# Shaping a minibinder for Protein Maeo_0138

The target is Protein Maeo_0138 from Methanococcus aeolicus.

Target sequence: MEKLSFEEGKFAVKFARINIECYLSGVHYVVDDLPPIFKKPRGVFTTLYTYPKRNLRGCIGIPEPVMPLIDALKEASISASVDDPRFPPVGRMELRDITIEISILTPPKLVEANSPADYLEKIKVGRDGLIIEYGTYRGLLLPQVPIEHNWDIGEYLANLCLKAGLPVDTWIKKKVNIYSFESQIFKELSPNGKIVEEK

Starting binder sequence: MTLLQEVYNAIWRIARKYSHRFFGPIGDEDDLLFQMGFLLAYINDREDFEYLHDLAERLYRRIARRTGDEEKLRRFRRMLREARREFEERIRRQ

Predicted starting complex, target first:
Amino acid sequence: MEKLSFEEGKFAVKFARINIECYLSGVHYVVDDLPPIFKKPRGVFTTLYTYPKRNLRGCIGIPEPVMPLIDALKEASISASVDDPRFPPVGRMELRDITIEISILTPPKLVEANSPADYLEKIKVGRDGLIIEYGTYRGLLLPQVPIEHNWDIGEYLANLCLKAGLPVDTWIKKKVNIYSFESQIFKELSPNGKIVEEK
Amino acid sequence: MTLLQEVYNAIWRIARKYSHRFFGPIGDEDDLLFQMGFLLAYINDREDFEYLHDLAERLYRRIARRTGDEEKLRRFRRMLREARREFEERIRRQ
Repeated sequence: MEKLSFEEGKFAVKFARINIECYLSGVHYVVDDLPPIFKKPRGVFTTLYTYPKRNLRGCIGIPEPVMPLIDALKEASISASVDDPRFPPVGRMELRDITIEISILTPPKLVEANSPADYLEKIKVGRDGLIIEYGTYRGLLLPQVPIEHNWDIGEYLANLCLKAGLPVDTWIKKKVNIYSFESQIFKELSPNGKIVEEK
Repeated sequence: MTLLQEVYNAIWRIARKYSHRFFGPIGDEDDLLFQMGFLLAYINDREDFEYLHDLAERLYRRIARRTGDEEKLRRFRRMLREARREFEERIRRQ
């Protein structure tokens, strides 16, 4: 199944909170009864915000589906809390003033294109995150990024190339692989409070 | 290739090889340098470490020319020195 249900998304957020709490307390957390989708490889981001001001407090992800979702979530949630060098490590008591947001990425799918023009028809700005691959070069942009910058599709693809370390017109001039994916976002409205899916 | 293009390529190459971890959002070049510091902690190979560390030093110098924020600059210098110290410790223990 490509997307998580709301109940599976709630599980991800609750797991992330307990996982961080246990890590900060020096306690091992072992979960039984994993929903099956968590055993499949998926990309994920964990974002922490202060509450109630909603300032960024940490954000680490493992965007490529290189390990089971549960393992990626465990690692990303801990890293977001203590390994983001822009912020001090989260304190154990501080977590009571933090909300957790989990972004879970669908498996990337190759965008079938016979010419560069096909990308313009098949990629939807605001829906699609993108991965470009050209030889050893690779770059990724999340679905919200072009919306945040008010990019059109051409600007999105140019910036995707830039983020891969490529000339901005590589997607036009070279045979590249572009993969698309979507992001589901599940978040707490208040610390350890009601969980919703952002639509 | 511009410095920023080299930085983006290096970040992806190193992250994919060692950690698979990124942070976001990246708002400016300060955040890029922080991400490079983050990635240095995962490197176990001297050639890769020197490559990313040298590139981070170049980005640091670019940032330093544009700001007078002494505390920020001291923080970046400390981060890069500590990354090297920790790397040398990791390699010694192998």

Every structure and every effect on binding described here comes from computation, and none has been measured in an experiment.

## Step 1: N9→A + F34→Y

In the binder's first helix, N9 rests against target Y137, and in its second, F34 lies against target P85 and R86. What happens with N9→A + F34→Y, which shortens one side chain and adds a hydroxyl to the other?

Result: Predicted binding is essentially unchanged, and the starting design stays. Both new residues keep the old partners, which suggests that these contacts need neither the asparagine's amide nor a purely nonpolar ring.

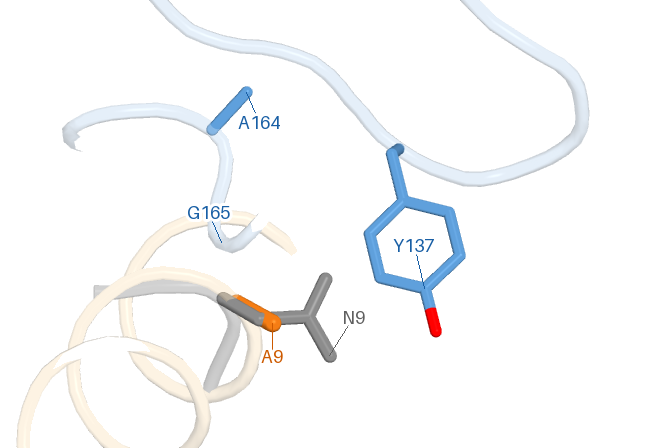
Binder N9→A beside target Y137, A164 and G165, with the old side chain in gray, the new one in orange and target residues in blue. Dashes in these pictures mark polar contacts in a single prediction; only those that persist from model to model count as bonds in the text.

## Step 2: Y8→E + R16→Y

Binder Y8 touches target K163. Further along the first helix, R16 forms a salt bridge with target E64, close to the like charge of target R138. How does Y8→E + R16→Y fare?

Result: It scores far below the starting design and is dropped. The model cannot place the binder reliably, so there are no new contacts to inspect. Losing the ring at 8, the salt bridge at 16, or both could be responsible.

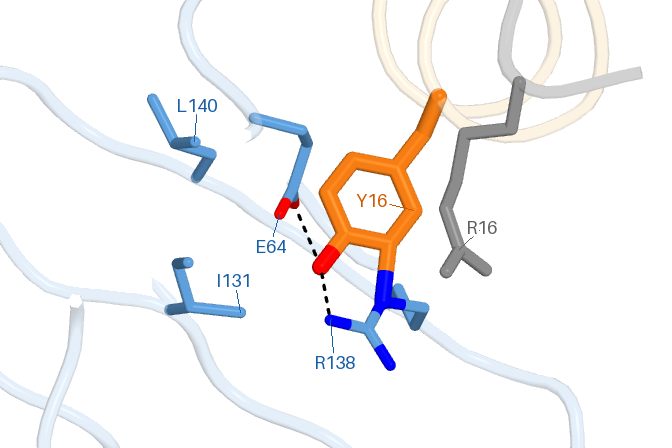
Binder R16→Y with target E64, I131, R138 and L140.

## Step 3: W12→T + G24→Q

The large ring of binder W12 reaches from the first helix to target E64, R138, G139 and L140. In the loop that follows, the backbone of G24 hydrogen-bonds to target C59 and R86. What does W12→T + G24→Q do?

Result: Predicted binding is weaker, so neither replacement is kept. Q24 preserves the backbone bonds and adds contact with target F45. T12 touches only target R138 and bonds to its backbone, while binder D31 loses its salt bridge to target R86. Threonine probably covers too little of the tryptophan's patch, though the paired edits leave the cause open.

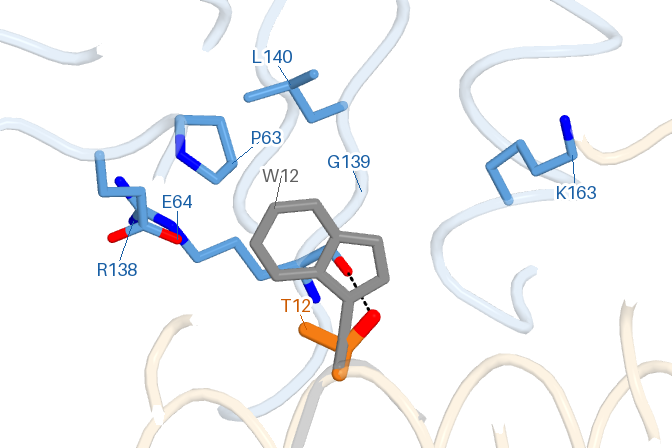
Binder W12→T among target P63, E64, R138, G139, L140 and K163.

## Step 4: F22→S + R75→W

Binder loop residue F22 leans on target P63 and makes a backbone-to-backbone hydrogen bond with target G61. From the binder's fourth helix, R75 bonds to the backbone of target P85 and R86. Is F22→S + R75→W likely to help or hurt?

Result: The pair is expected to hurt and is set aside. S22 retains the contacts of F22, but W75 only grazes its neighbours, and binder W12 slips away from target E64 and R138. The missing arginine bonds or the shift around W12 may account for the decline.

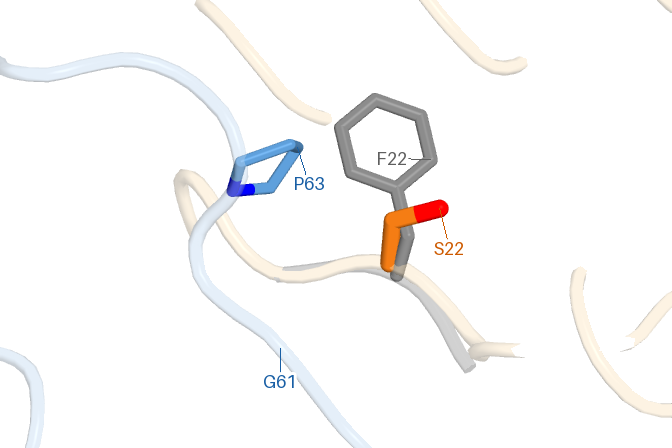
Binder F22→S next to target G61 and P63.

## Step 5: Q5→L + F22→Y

Early in the first helix, binder Q5 meets target G165 and hydrogen-bonds to the backbone of target L166. Binder F22 lies along target G61 and P63. What follows from Q5→L + F22→Y?

Result: The variant scores level with the starting design, which is retained. L5 gives up the hydrogen bond but touches both G165 and L166 of the target, and Y22 behaves much like phenylalanine. The bond to target G61 uses only backbone atoms, which may leave some freedom in the side chain.

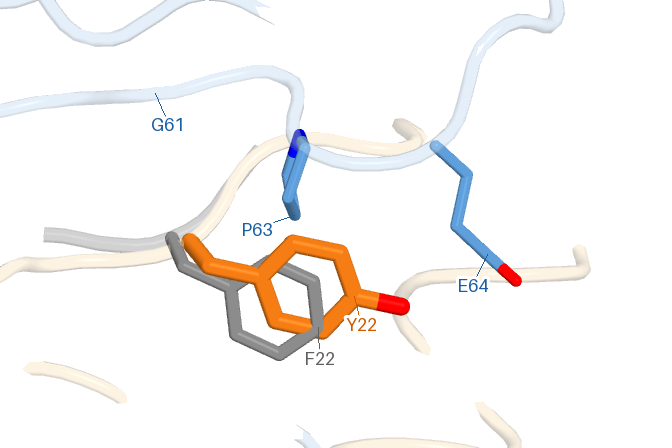
Binder F22→Y near target G61, P63 and E64.

## Step 6: H20→I + F23→V

In the binder's loop, H20 touches target V66, while F23 spans target I60, D84, P85 and R86. How does the model judge H20→I + F23→V, which trades both rings for branched, nonpolar side chains?

Result: By the model, this design is less likely to bind, and it is discarded. I20 reaches target I62, V66 and M67, whereas V23 keeps only target I60 and P85. Binder R16 also loses its salt bridge to target E64. That loss and the short reach of valine are both plausible causes.

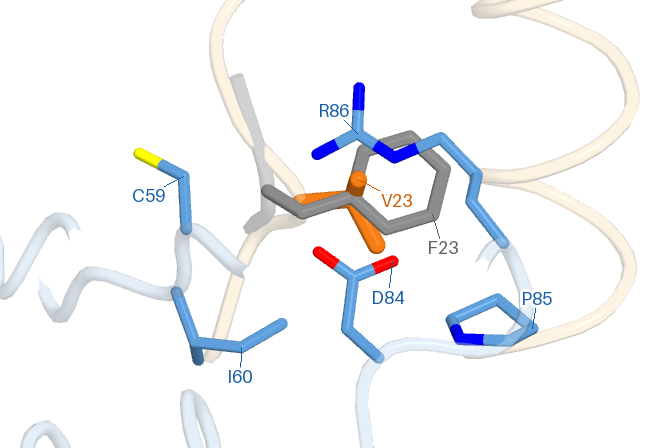
Binder F23→V with target C59, I60, D84, P85 and R86.

## Step 7: N9→L + D31→G

Binder N9 sits against target Y137, and D31, in the second helix, pairs its negative charge with target R86. What is the effect of N9→L + D31→G?

Result: Predicted binding is sharply reduced, with no dependable placement of the binder, and the starting design stands. Glycine removes the charge and tends to destabilize helices, while leucine might fit poorly at 9. Neither explanation can be singled out.

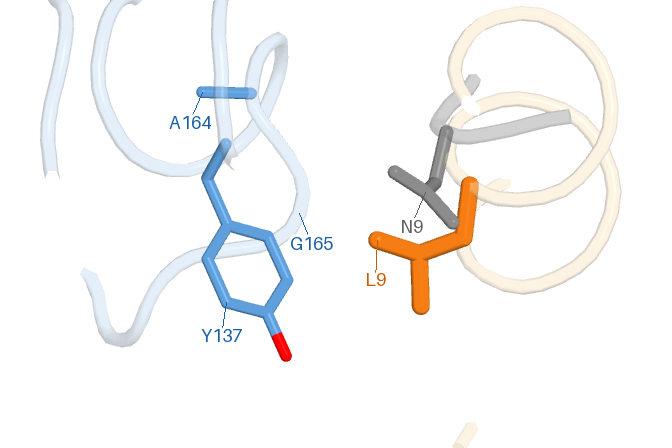
Binder N9→L beside target Y137, A164 and G165.

## Step 8: W12→F

Binder W12 covers target E64 and the strand running from R138 to L140. What happens when W12→F alone puts a smaller aromatic ring there?

Result: Predicted binding holds about steady, and tryptophan stays. F12 still meets target E64, R138 and G139, although it no longer reaches L140. A phenyl ring apparently covers enough of this patch, where the target's glycine leaves room for a flat group to approach the backbone.

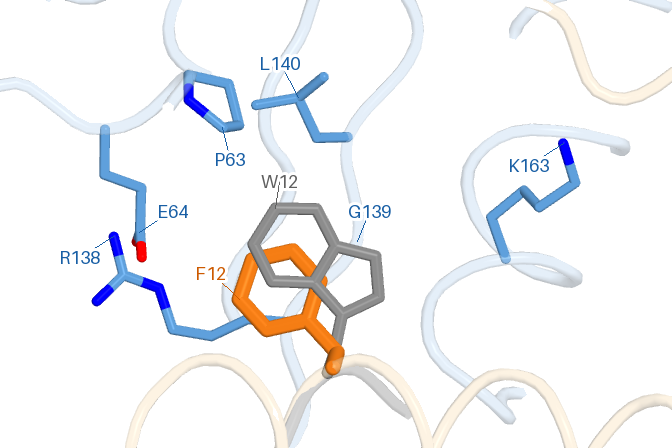
Binder W12→F among target P63, E64, R138, G139, L140 and K163.

## Step 9: F23→Q + F34→Y

Binder F23 contacts target I60 and the loop from D84 to R86, and binder F34 also presses against target P85 and R86. How does F23→Q + F34→Y, which makes both positions more polar, compare?

Result: Predicted binding is much stronger, and this becomes the best design so far, with both replacements carried forward. Q23 touches target I60 and R86, while Y34 keeps target P85 and R86.

More polar neighbours might suit the target's charged R86, but the contacts do not explain so large a gain. F34→Y made no clear difference alongside N9→A in step 1, and neither replacement here can take the credit alone.

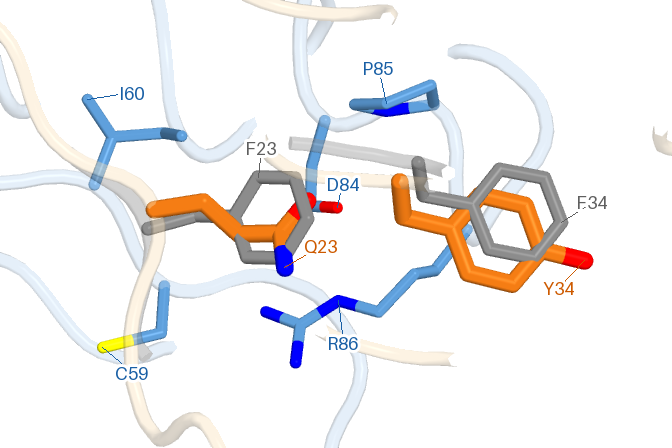
Binder F23→Q + F34→Y with target C59, I60, D84, P85 and R86.

## Step 10: W12→F + R21→K

In the best design so far, W12 covers its usual patch and also hydrogen-bonds to the backbone of target R138. Binder loop residue R21 lies against target I62, forms a salt bridge with E75 and bonds to S79. What does W12→F + R21→K bring?

Result: It scores about the same as the best design so far and is not adopted. K21 preserves the arginine's interactions and also touches target I60. F12 loses target L140 and, having no ring NH, the hydrogen bond. Small gains and losses may be cancelling.

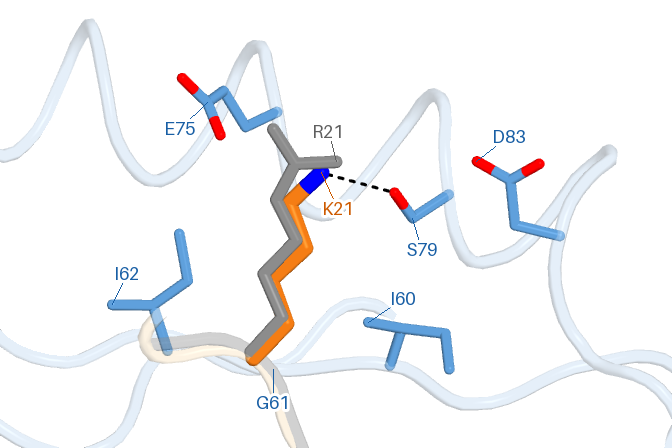
Binder R21→K with target I60, G61, I62, E75, S79 and D83.

## Step 11: F22→L + P25→G

Binder F22 adjoins target G61 and P63. In the same loop, P25 touches target C59 and bonds through its backbone to target R86. How does F22→L + P25→G, with its more flexible glycine, turn out?

Result: There is no clear change in predicted binding, so F22 and P25 remain. Both backbone bonds survive and L22 still meets target P63, although G25 loses the contact with target C59. These positions seem to work largely through their main chain.

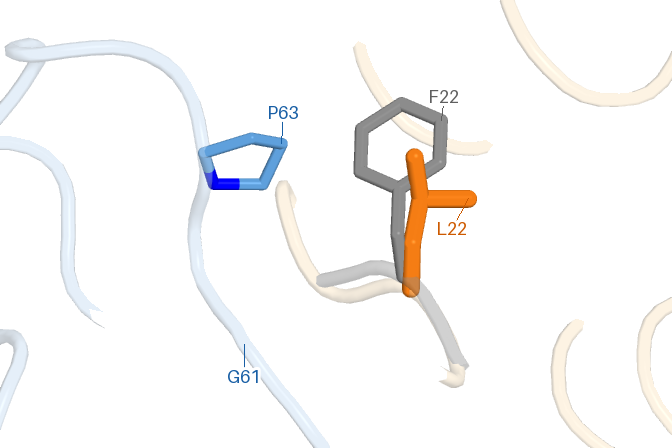
Binder F22→L next to target G61 and P63.

## Step 12: W12→E + G24→N

The ring of binder W12 lies across target E64 and R138 to L140, while binder G24 makes backbone bonds to target C59 and R86. Where does W12→E + G24→N rank?

Result: Far below the best design so far, and it goes no further. The model finds no trustworthy bound arrangement, so any reason is tentative. Glutamate removes the aromatic surface and could repel target E64, and asparagine may also alter the loop's shape.

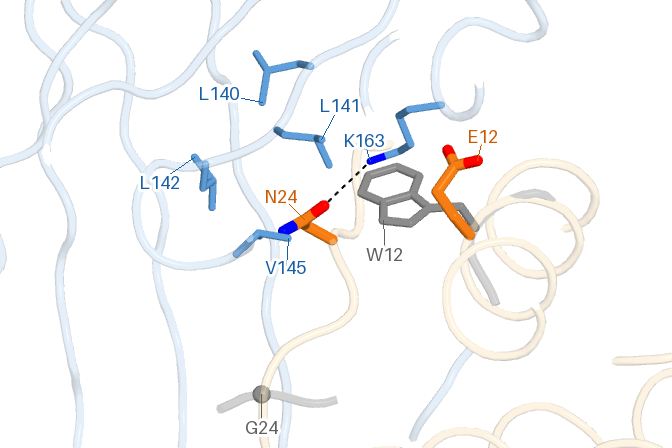
Binder W12→E + G24→N, with the old binder laid onto the new pose and target L140, L141, L142, V145 and K163 drawn.

## Step 13: R21→T + I26→W

Binder R21 engages target I62, E75 and S79, whereas I26, later in the loop, has no lasting contact with the target. What comes of R21→T + I26→W?

Result: Predicted binding is much weaker, and both replacements are rejected. T21 touches target I62 and hydrogen-bonds to E75, but the salt bridge and the bond to S79 are gone. W26 gains a backbone bond to target K163, while binder P25 loses its own to target R86. Removing the long, positive side chain at 21 is a likely cost, though the bulky tryptophan may disturb the loop too.

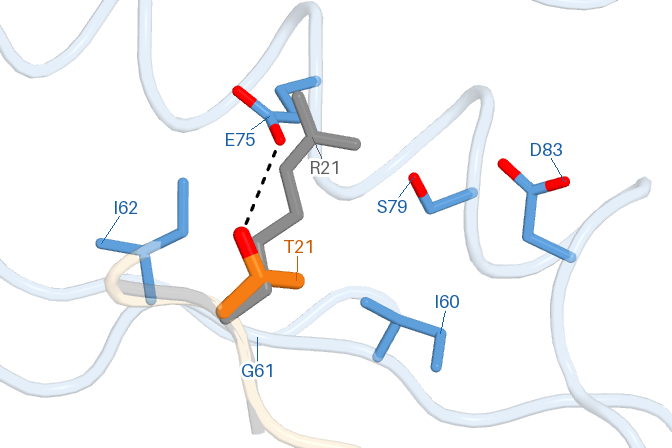
Binder R21→T with target I60, G61, I62, E75, S79 and D83.

## Step 14: N9→A + R66→S

Binder N9 touches target Y137, and R66, in the binder's third helix, makes no persistent contact across the interface. Does N9→A + R66→S shift the prediction?

Result: Predicted binding is effectively unchanged, and the best design so far is kept. A9 still meets target Y137, and binder R13 picks up a hydrogen bond to target T136. As in step 1, a small side chain appears sufficient at 9.

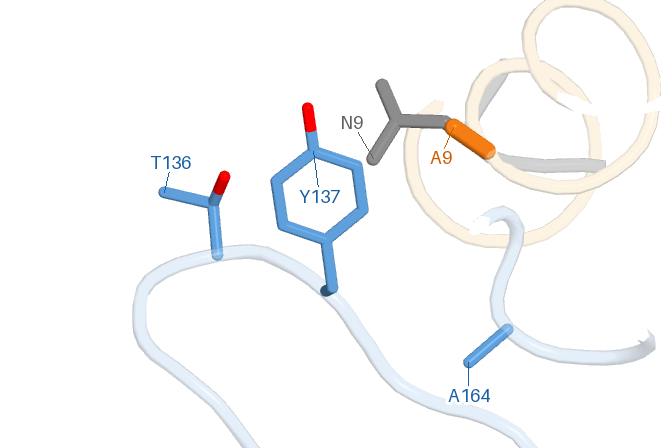
Binder N9→A beside target T136, Y137 and A164.

## Step 15: R21→K

Binder R21 runs past target I62 to make its salt bridge with E75 and hydrogen bond with S79. What does R21→K do on its own?

Result: Predicted binding is slightly improved, and K21 joins the best design so far. Lysine maintains those interactions and adds contact with target I60. Its slimmer tip may let the hydrocarbon chain settle against the target's isoleucines while the charge still reaches E75. In step 10, W12→F may have masked this small benefit.

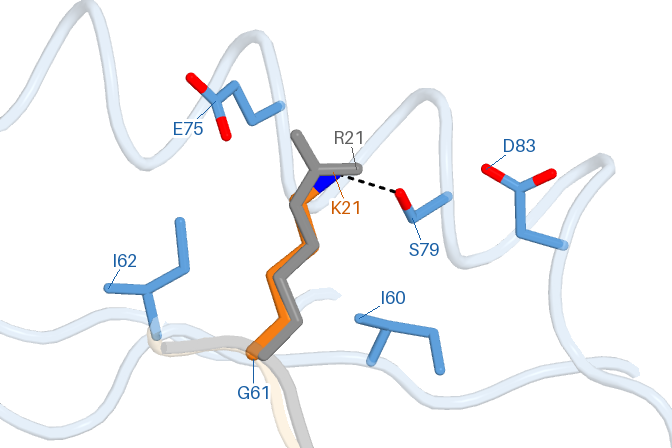
Binder R21→K among target I60, G61, I62, E75, S79 and D83.

## Step 16: W12→Y + Q23→F

Binder W12 spreads over target E64 and R138 to L140, bonding to the R138 backbone, and binder Q23 touches target I60 and R86. What happens with W12→Y + Q23→F, which restores the starting residue at 23?

Result: The variant scores on a par with the best design so far, so W12 and Q23 stay. Y12 covers the same target strand and hydrogen-bonds to E64, while F23 meets target I60, P85 and R86. Unless Y12 is making up for a loss, glutamine at 23 is not essential, which cautions against crediting it alone for step 9.

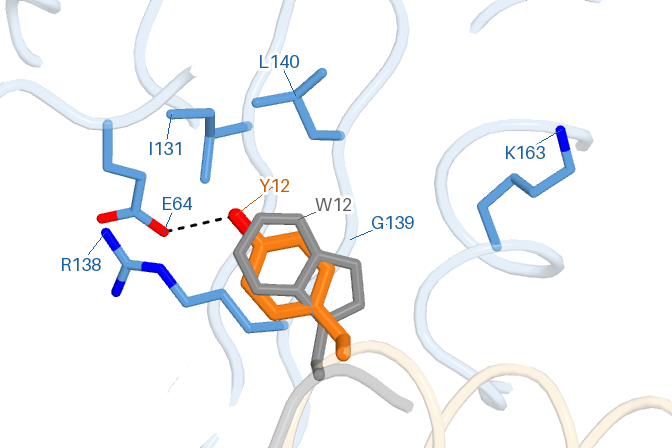
Binder W12→Y with target E64, I131, R138, G139, L140 and K163.

## Step 17: Q23→I + G27→Y

Binder Q23 lies against target I60 and R86, while nearby loop residue G27 has no regular partner on the target. How does Q23→I + G27→Y fare?

Result: It scores slightly above the best design so far, and both replacements are kept. I23 contacts the same residues as glutamine, and Y27 just brushes target E148. Isoleucine may be a better match for the target's nonpolar I60, but the contacts offer little explanation and do not show which replacement matters.

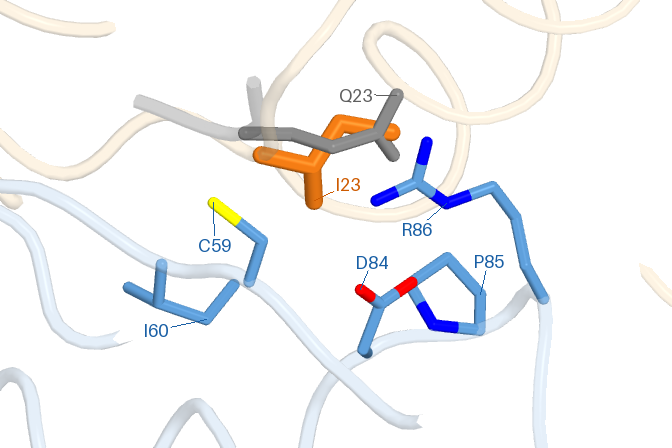
Binder Q23→I with target C59, I60, D84, P85 and R86.

## The resulting design and what the predictions favor

The best design overall carries R21→K + F23→I + G27→Y + F34→Y. Its modelled interface is confident, and its predicted binding is far stronger than that of the start.

Final sequence: MTLLQEVYNAIWRIARKYSHKFIGPIYDEDDLLYQMGFLLAYINDREDFEYLHDLAERLYRRIARRTGDEEKLRRFRRMLREARREFEERIRRQ

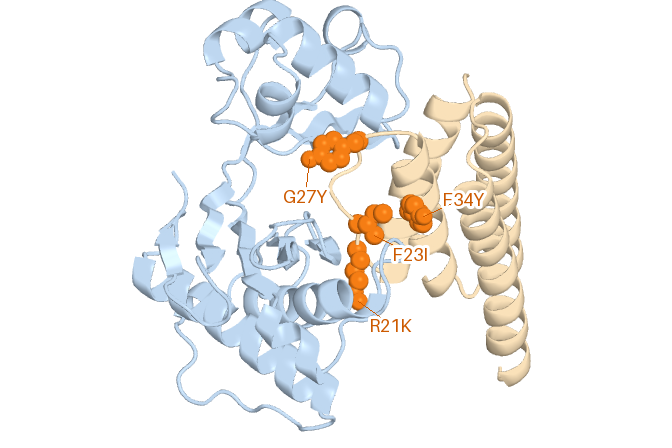
The whole final complex, with the target in pale blue, the binder in pale orange and side chains that differ from the start as orange spheres.

The predictions favor a binder whose loop runs along the target's C59 to I62 strand, with backbone bonds from binder 22 and 24 to target G61 and C59. Position 21 does best with a long, positive side chain that reaches target E75 and S79, with lysine slightly ahead of arginine. Position 22 accepts phenylalanine, tyrosine or leucine.

Around target I60, P85 and R86, the favored arrangement combines binder D31, Y34 and F38 with a residue at 23 that reaches both I60 and R86, as isoleucine, glutamine and phenylalanine do. In the binder's first helix, the predictions favor an aromatic ring at 12 over target R138 and G139, flanked by Y8 against target K163 and R16 paired with target E64. Leucine at 5 and alanine at 9 appear tolerated.

The changes to avoid were all tested in pairs, so each warning is provisional. Predicted binding is weaker in designs with a small or acidic residue at binder position 12, a short, uncharged one at 21, or valine at 23. It is also weaker in those that replace D31 with glycine, replace R75 with tryptophan, or give up Y8 and R16 together.